Our starting design is a minibinder of 71 residues, folded into two helices that lie against a DUF1499 domain-containing protein from Planococcaceae.

Target: MNWKVGAALTGILLTGGMMKMWATPKDLGAENGKLRDLPSTPNAVSSQTDKESGYIEPFPFQGSEGESIARLVETLDSFDEIEVMKQEPRYIHAVATTKLMRFKDDLEFAVVEGEEVIHVRSGSRIGYSDAGVNRKRLESIRSRYLDEQK

Starting binder: SLALEMAIQLDLFAAEADERVDEMDEEIDEEEDGEEREEKEKKLEKFMKKARKKYKERYEKYMKAVKEENQ

Predicted structure:
């Protein structure tokens, strides 16, 4: 989506005192563990990009693949602003909703056969810049996911 | 461009406002006195209303600038 169009539609969601949700992107998902490429705008990060400014480290396994995925889901459920929307054997989609503006960010997690990491992508549905929010959120999730007290 | 700069400022405003809401929510959660908690909740509600109104006004100015650049 053109960033000018995305920014324009944000204002429409605030009109009339009702927050309206942007539609779930149709291109969400993974193909053999590969998540979507990053957009040209600075509002997403990925562990599978060559773009240094949008790169974020994948999450290392914590035990087996199954144990790691279960731990991730428990971690995501512990964040009040995050809701898991879809869970498949090697793919998770979750949505984070901001408190004031009710903007939606899509978090996606995927496992590539033969790799001992969970690949991550987090991106905003609208706007030009996320002001670093997607990276900051993923790092908070990583920190709790790696917490040994679990 | 002017429109790009305004879009960046809109996104920064939104992120900063959401961060302030998180801070105020923490202050409310930490308040044990019922009357003081309620007063803090009213301040949060007032802040949110003001922030949304200011965002909408700035967004409308941004949209006007976008239209003028496309003419």
């Amino acid at each position: 989506m053109n960033w000018k169009v995305g920014a324009a539609l944000t204002g429409i969601l605030l009109t009339g005192g009702m927050m309206k949700m942007w539609a779930t992107p149709k291109d969400l998902g993974a193909e053999n563990g590969k998540l979507r490429d990053l957009p040209s705008t600075p509002n997403a990060v990925s562990s599978q990009t060559d773009k240094e400014s949008g790169y974020i480290e994948p999450f290392p396994f914590q035990g087996s693949e199954g144990e790691s995925i279960a731990r991730l889901v428990e971690t995501l459920d512990s964040f009040d602003e995050i809701e898991v929307m879809k869970q498949e054997p090697r793919y998770i989609h979750a949505v984070a909703t901001t408190k004031l503006m009710r903007f939606k960010d899509d978090l996606e997690f995927a496992v590539v056969e033969g790799e001992e990491v969970i690949h991550v992508r987090s991106g905003s549905r609208i706007g030009y810049s996320d002001a670093g929010v997607n990276r900051k959120r993923l790092e908070s999730i990583r920190s709790r996911y790696l917490d040994e007290q679990k | 461009s002017l429109a790009l700069e305004m879009a960046i400022q809109l996104d920064l405003f939104a992120a900063e406002a959401d961060e302030r809401v998180d801070e105020m929510d923490e202050e409310i959660d930490e308040e044990e006195d019922g009357e003081e908690r309620e007063e803090k909740e009213k301040k949060l509600e007032k802040f949110m209303k003001k922030a949304r109104k200011k965002y909408k006004e700035r967004y409308e100015k941004y949209m006007k600038a976008v239209k003028e650049e496309n003419q």

The structures are models, and every effect on binding is a computed estimate that no experiment has tested.

Along the binder's first helix, L4 and I8 rest against target Y128, and D11 hydrogen-bonds to the backbone there. Binder A14 meets target M101 and F103, while binder D18 hydrogen-bonds to target T98 and the loop backbone that follows. Binder D22 and D25 both form salt bridges with target K99. On the second helix, M48 and R52 cover target L100, and Y55, Y59, Y62 and M63 lie along the target's N-terminal stretch.

## Candidate 1: E19S

The calculation is essentially indifferent to E19S, so we keep the starting design. The binder's glutamate only grazes target K136, and the shorter serine finds no lasting partner. The binder shifts, bringing its Y55 against target F103 and its Y59 against target M18, with no clear benefit.

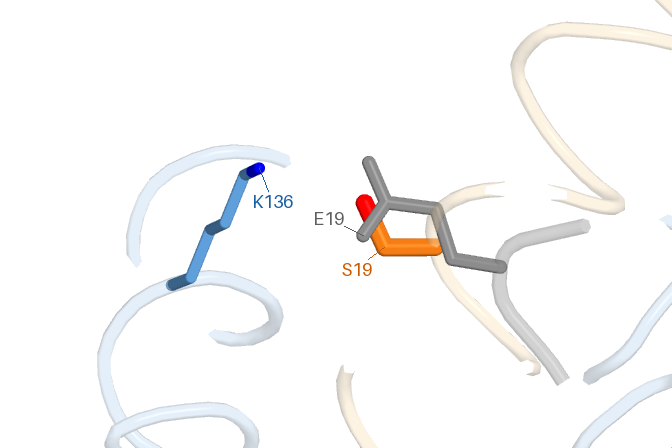
E19S near target K136, with the old side chain in gray, the new one in orange and the target in blue. These views use one predicted model apiece and draw its polar contacts as dashes; a bond that most other predictions lack is treated as absent in the text.

## Candidate 2: E45D

E45D leaves the prediction about level and is not kept. It shortens an acidic side chain on the second helix, and neither version engages the target.

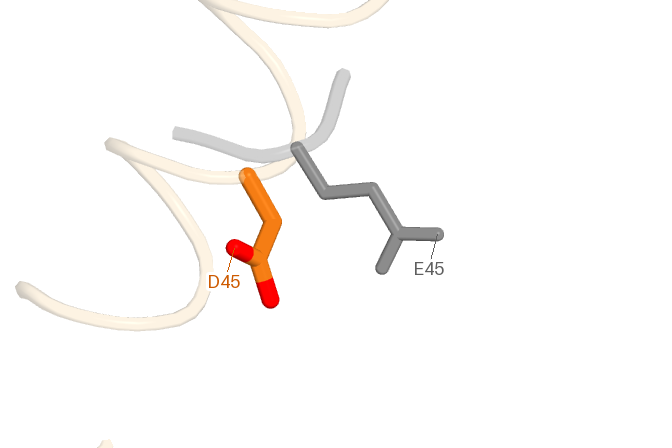
E45D, with no target residue close enough to draw.

## Candidate 3: I8F+D22F+E23D

The calculation strongly favors I8F+D22F+E23D, making it the running best. Binder F8 reaches target W3 as well as Y128. Position 22 gives up its salt bridge with target K99 and lays an aromatic ring against target K136 and R137, whose long side chains offer hydrocarbon surface beneath their charges. Position 23, previously unengaged, now forms a salt bridge with K136.

As the binder resettles, its A15 meets target D130 and its E19 meets target A131 and V133, while L4 and D18 lose some contacts. Engaging the target helix around K136 plausibly explains the gain, but we cannot credit any one mutation.

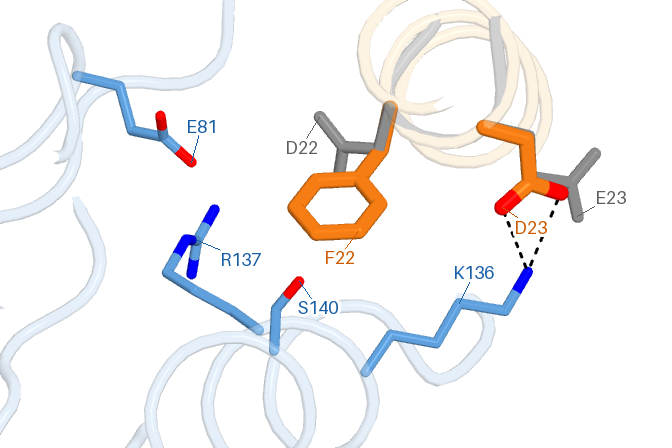
D22F+E23D near target E81, K136, R137 and S140, with the old binder laid onto the new pose.

## Candidate 4: D29K

D29K is favored by the calculation and becomes the running best. The aspartate only brushed target R144, whereas the lysine forms a salt bridge with target E81. That pairing seems to outweigh having a positive charge near R144. The binder also moves, so other new contacts, including its E19 against target K136, may contribute.

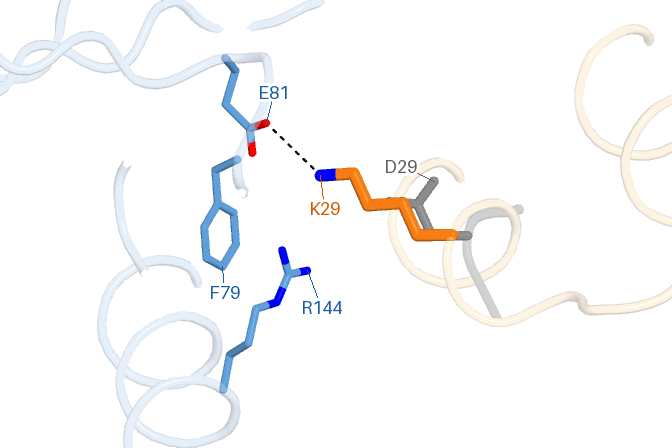
D29K among target F79, E81 and R144.

## Candidate 5: D18L+R52M+Y59F

D18L+R52M+Y59F is strongly disfavored, and we set it aside. The model cannot place this binder reliably, so we have only the old contacts to reason from. Binder D18 hydrogen-bonds to target T98 and the backbone of L100 and M101, which a leucine side chain cannot do. That is a plausible cause, but R52, against target L100, and Y59, against target T10, G11 and L14, change too.

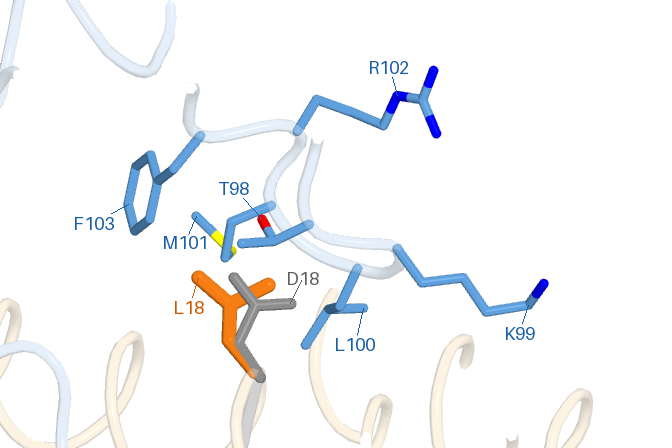
D18L beside target T98 through F103, with the variant laid onto the earlier pose.

## Candidate 6: E16F+E26L+K29R

With E16F+E26L+K29R, the calculation turns sharply unfavorable, and the running best stands. No dependable placement emerges. Binder E16 had only skimmed target A131, E26 had hydrogen-bonded to target S140 despite sitting near the like-charged E81, and K29 had paired with E81. Leucine cannot make that hydrogen bond, and arginine keeps the charge in a different shape, but their effects cannot be separated from that of the added phenylalanine.

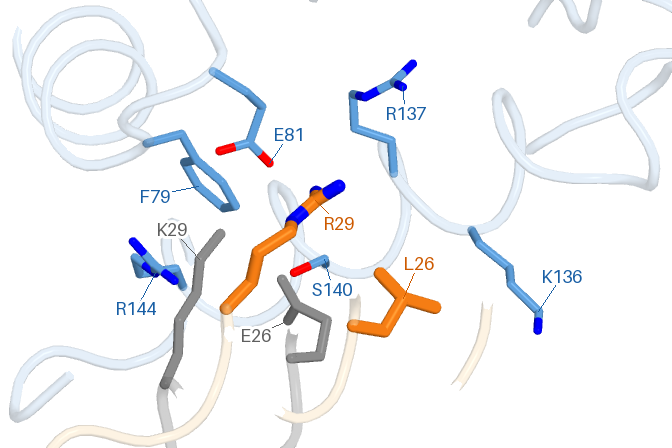
E26L+K29R near target F79, E81, K136, R137, S140 and R144, with the variant laid onto the earlier pose.

## Candidate 7: D18T+Y55H+Y59F

The calculation heavily disfavors D18T+Y55H+Y59F, so it is dropped. The binder's position again becomes uncertain. Threonine can hydrogen-bond, but lacks the charge and reach that D18 brings to the target loop. Histidine offers a smaller, more polar ring where binder Y55 met target L14 and M101. Both candidates that replace D18 also carry Y59F, so the aspartate is only a suspect.

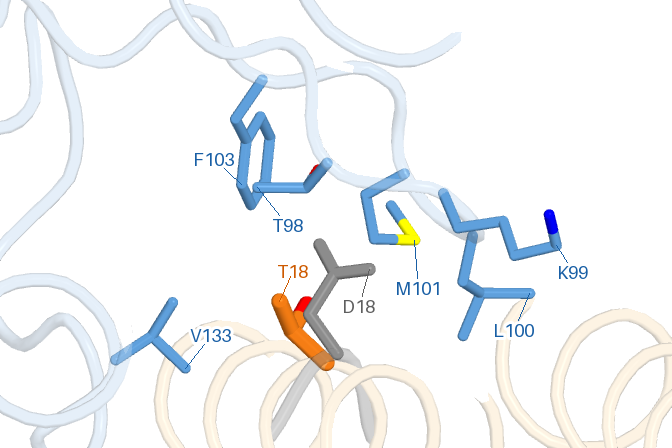
D18T near target T98, K99, L100, M101, F103 and V133, with the variant laid onto the earlier pose.

## Candidate 8: E19M

E19M is disfavored and goes no further. Methionine keeps the glutamate's contacts with target A131, V133 and K136 and adds G132, but cannot retain the salt bridge to K136. Farther along, binder E26 loses its hydrogen bond to target S140, and binder K29 its salt bridge to target E81. Extra nonpolar contact apparently fails to repay these losses.

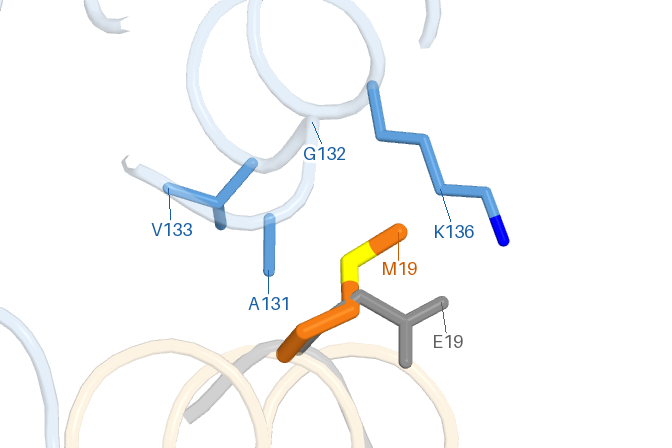
E19M against target A131, G132, V133 and K136.

## Candidate 9: E19S

On the current background, the calculation favors E19S, and it joins the running best. Serine gives up the salt bridge but hydrogen-bonds to the backbone of target A131, and to target K136 through both its side chain and its backbone.

Why was the same mutation neutral earlier? The binder has since moved, bringing position 19 against this patch, where a short polar group can now find partners. Binder D23 also supplies a negative charge for K136, perhaps making the glutamate dispensable.

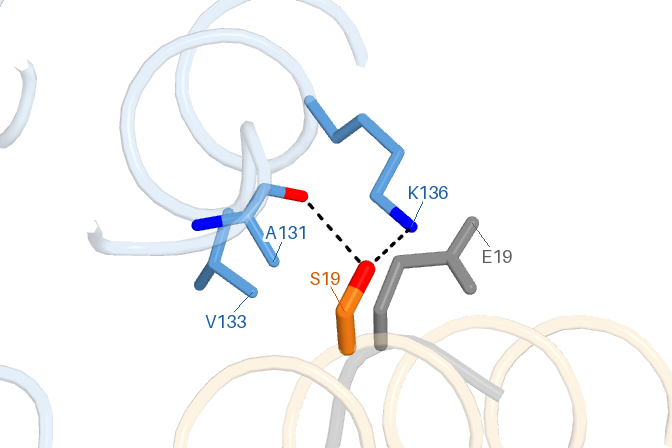
E19S beside target A131, V133 and K136.

## Candidate 10: M48L

M48L comes out disfavored, so methionine stays. Leucine touches the same target residues, K99 and L100, but its neighbors suffer: binder V21 loses contact with L100, and binder D25 and L44 no longer nestle against K99. Binder E26 gains a salt bridge with target R144, evidently too little to compensate. The flexible, unbranched methionine may let both helices fit more closely around this loop.

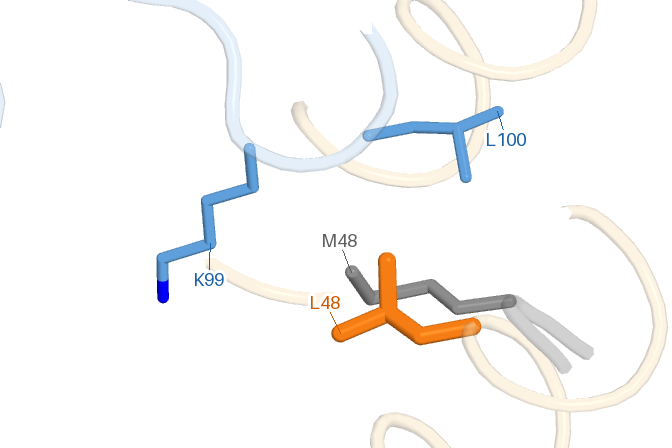
M48L against target K99 and L100.

## Candidate 11: D25F

D25F is strongly disfavored by the calculation and is discarded. Binder D25 lies against target K99 and forms a salt bridge with it. Phenylalanine removes the charge and adds bulk, and the model no longer settles on a reliable complex. This single mutation points to position 25 as sensitive, though lost charge and crowding could each be responsible.

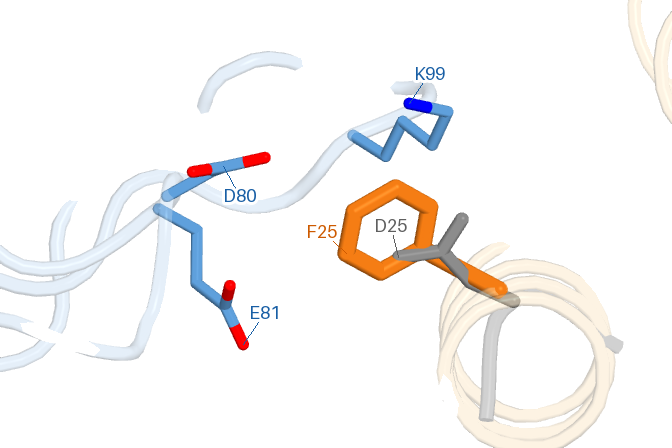
D25F near target D80, E81 and K99, with the variant laid onto the earlier pose.

## Candidate 12: E38K

E38K makes little difference to the calculation, and the running best is unchanged. The charge reverses at a position with no persistent target contact. Binder A51 slips away from target L100, at no evident cost.

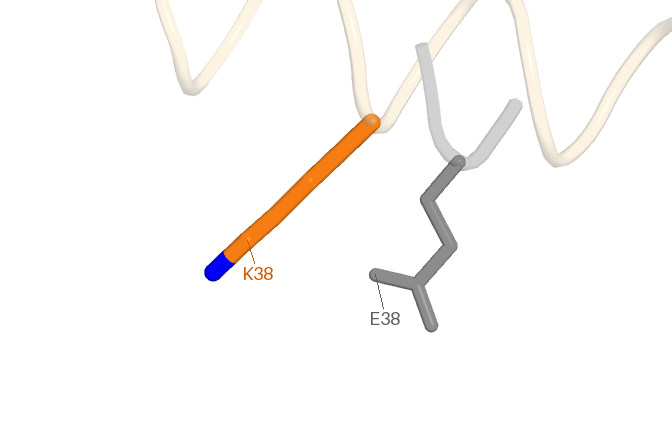
E38K, with no target residue within drawing range.

## Candidate 13: E5K+E41Q+K61A

Neither favored nor disfavored, E5K+E41Q+K61A is left behind. These binder positions stay off the interface before and after, which probably explains why their charges can change together.

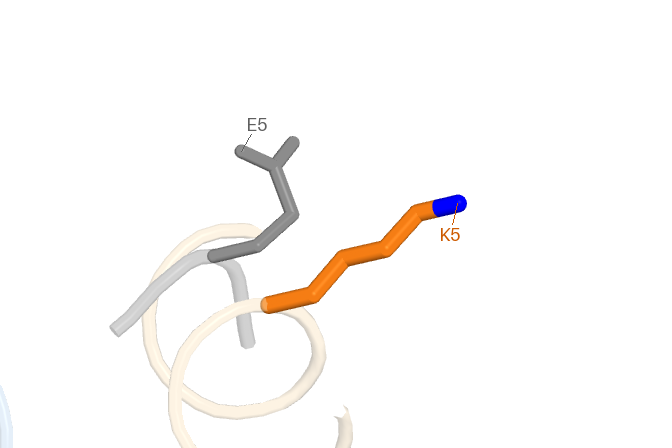
E5K, with no target residue near enough to show.

## Candidate 14: E45D

Tried on the present running best, E45D is again about neutral and is not adopted. Position 45 still has no target partner. Binder A7 and F8 pick up contacts with target L9 and V5, respectively, without a clear advantage.

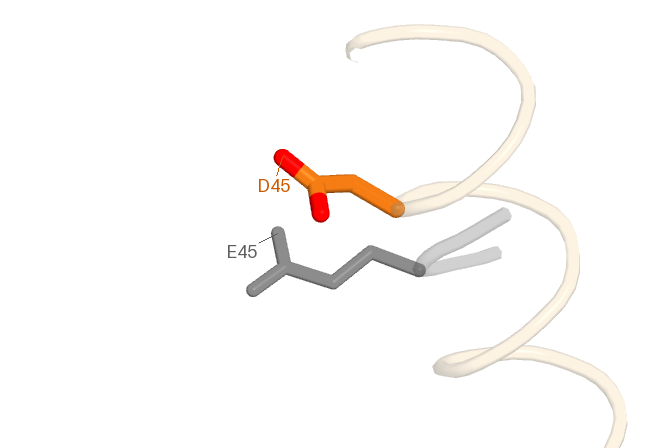
E45D, with no target residue close enough to appear.

## Candidate 15: Y62A

The calculation shows no real preference for Y62A, so tyrosine remains. In the running best, that ring has no stable target contact. With alanine, the binder shifts: its A62 and M63 meet target L13 and its A7 meets target L9, while its D25 fits less snugly against target K99. These changes may roughly cancel.

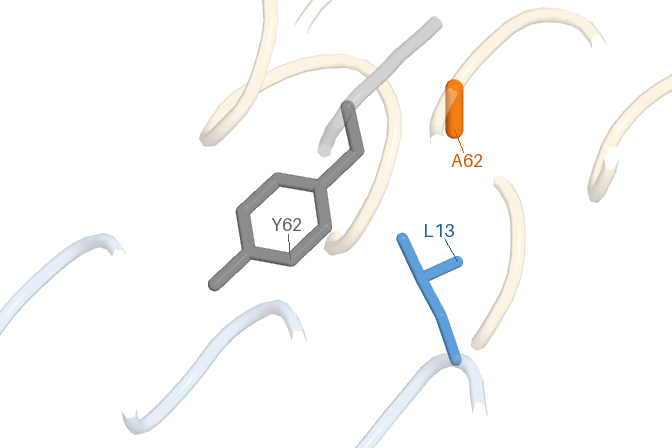
Y62A beside target L13.

## Candidate 16: E41Q+K43E+K61A

E41Q+K43E+K61A roughly ties with the running best and is not carried forward. None of these second-helix side chains, old or new, holds a contact with the target, consistent with the flat outcome.

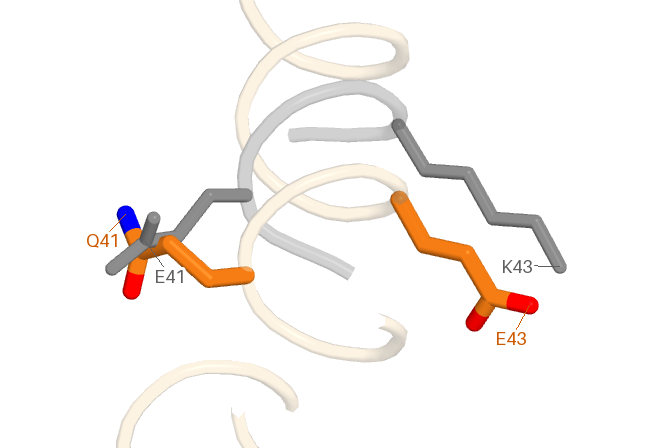
E41Q+K43E, with no target residue close enough to draw.

## The resulting design

The overall best is candidate 9, carrying I8F+E19S+D22F+E23D+D29K. The calculation strongly favors it over the start and models its interface with confidence.

Final binder: SLALEMAFQLDLFAAEADSRVFDMDEEIKEEEDGEEREEKEKKLEKFMKKARKKYKERYEKYMKAVKEENQ

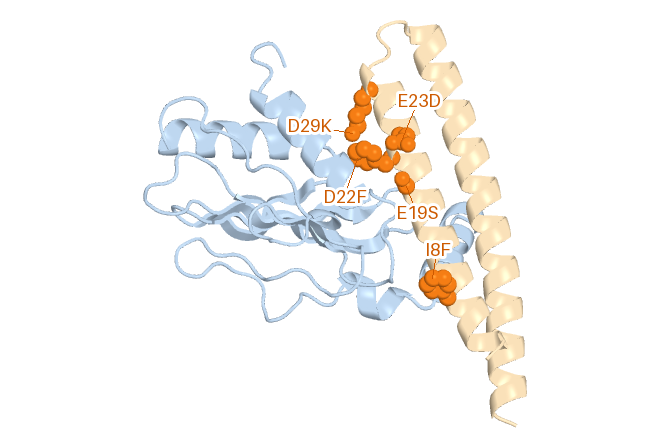
The final complex, with the target in pale blue, the binder in pale orange and the mutated side chains as orange spheres.

So what does this target want? At its loop from T98 to M101, the predictions favor a binder that mixes polar and nonpolar contacts: an aspartate at 25 for target K99, a flexible methionine at 48 against K99 and L100, and probably a hydrogen-bonding aspartate at 18. Binder A14, V21, R52 and Y55 surround that patch.

Around target K136, they favor a small hydrogen-bonding residue at binder position 19, alongside an aromatic ring at 22 and an acid at 23. Those last two are supported only as a group with F8, which rests against target Y128 near binder D11. At the far end of the helix, they favor lysine at 29 for target E81, with binder E26 hydrogen-bonding to target S140.

The predictions argue against methionine at 19, phenylalanine at 25, leucine at 48, and the tested combinations that replace D18 and Y59 or E26 and K29. Changes away from the interface offer little. The preferred design pairs the target's charges and backbone groups with polar partners and fits nonpolar side chains around them.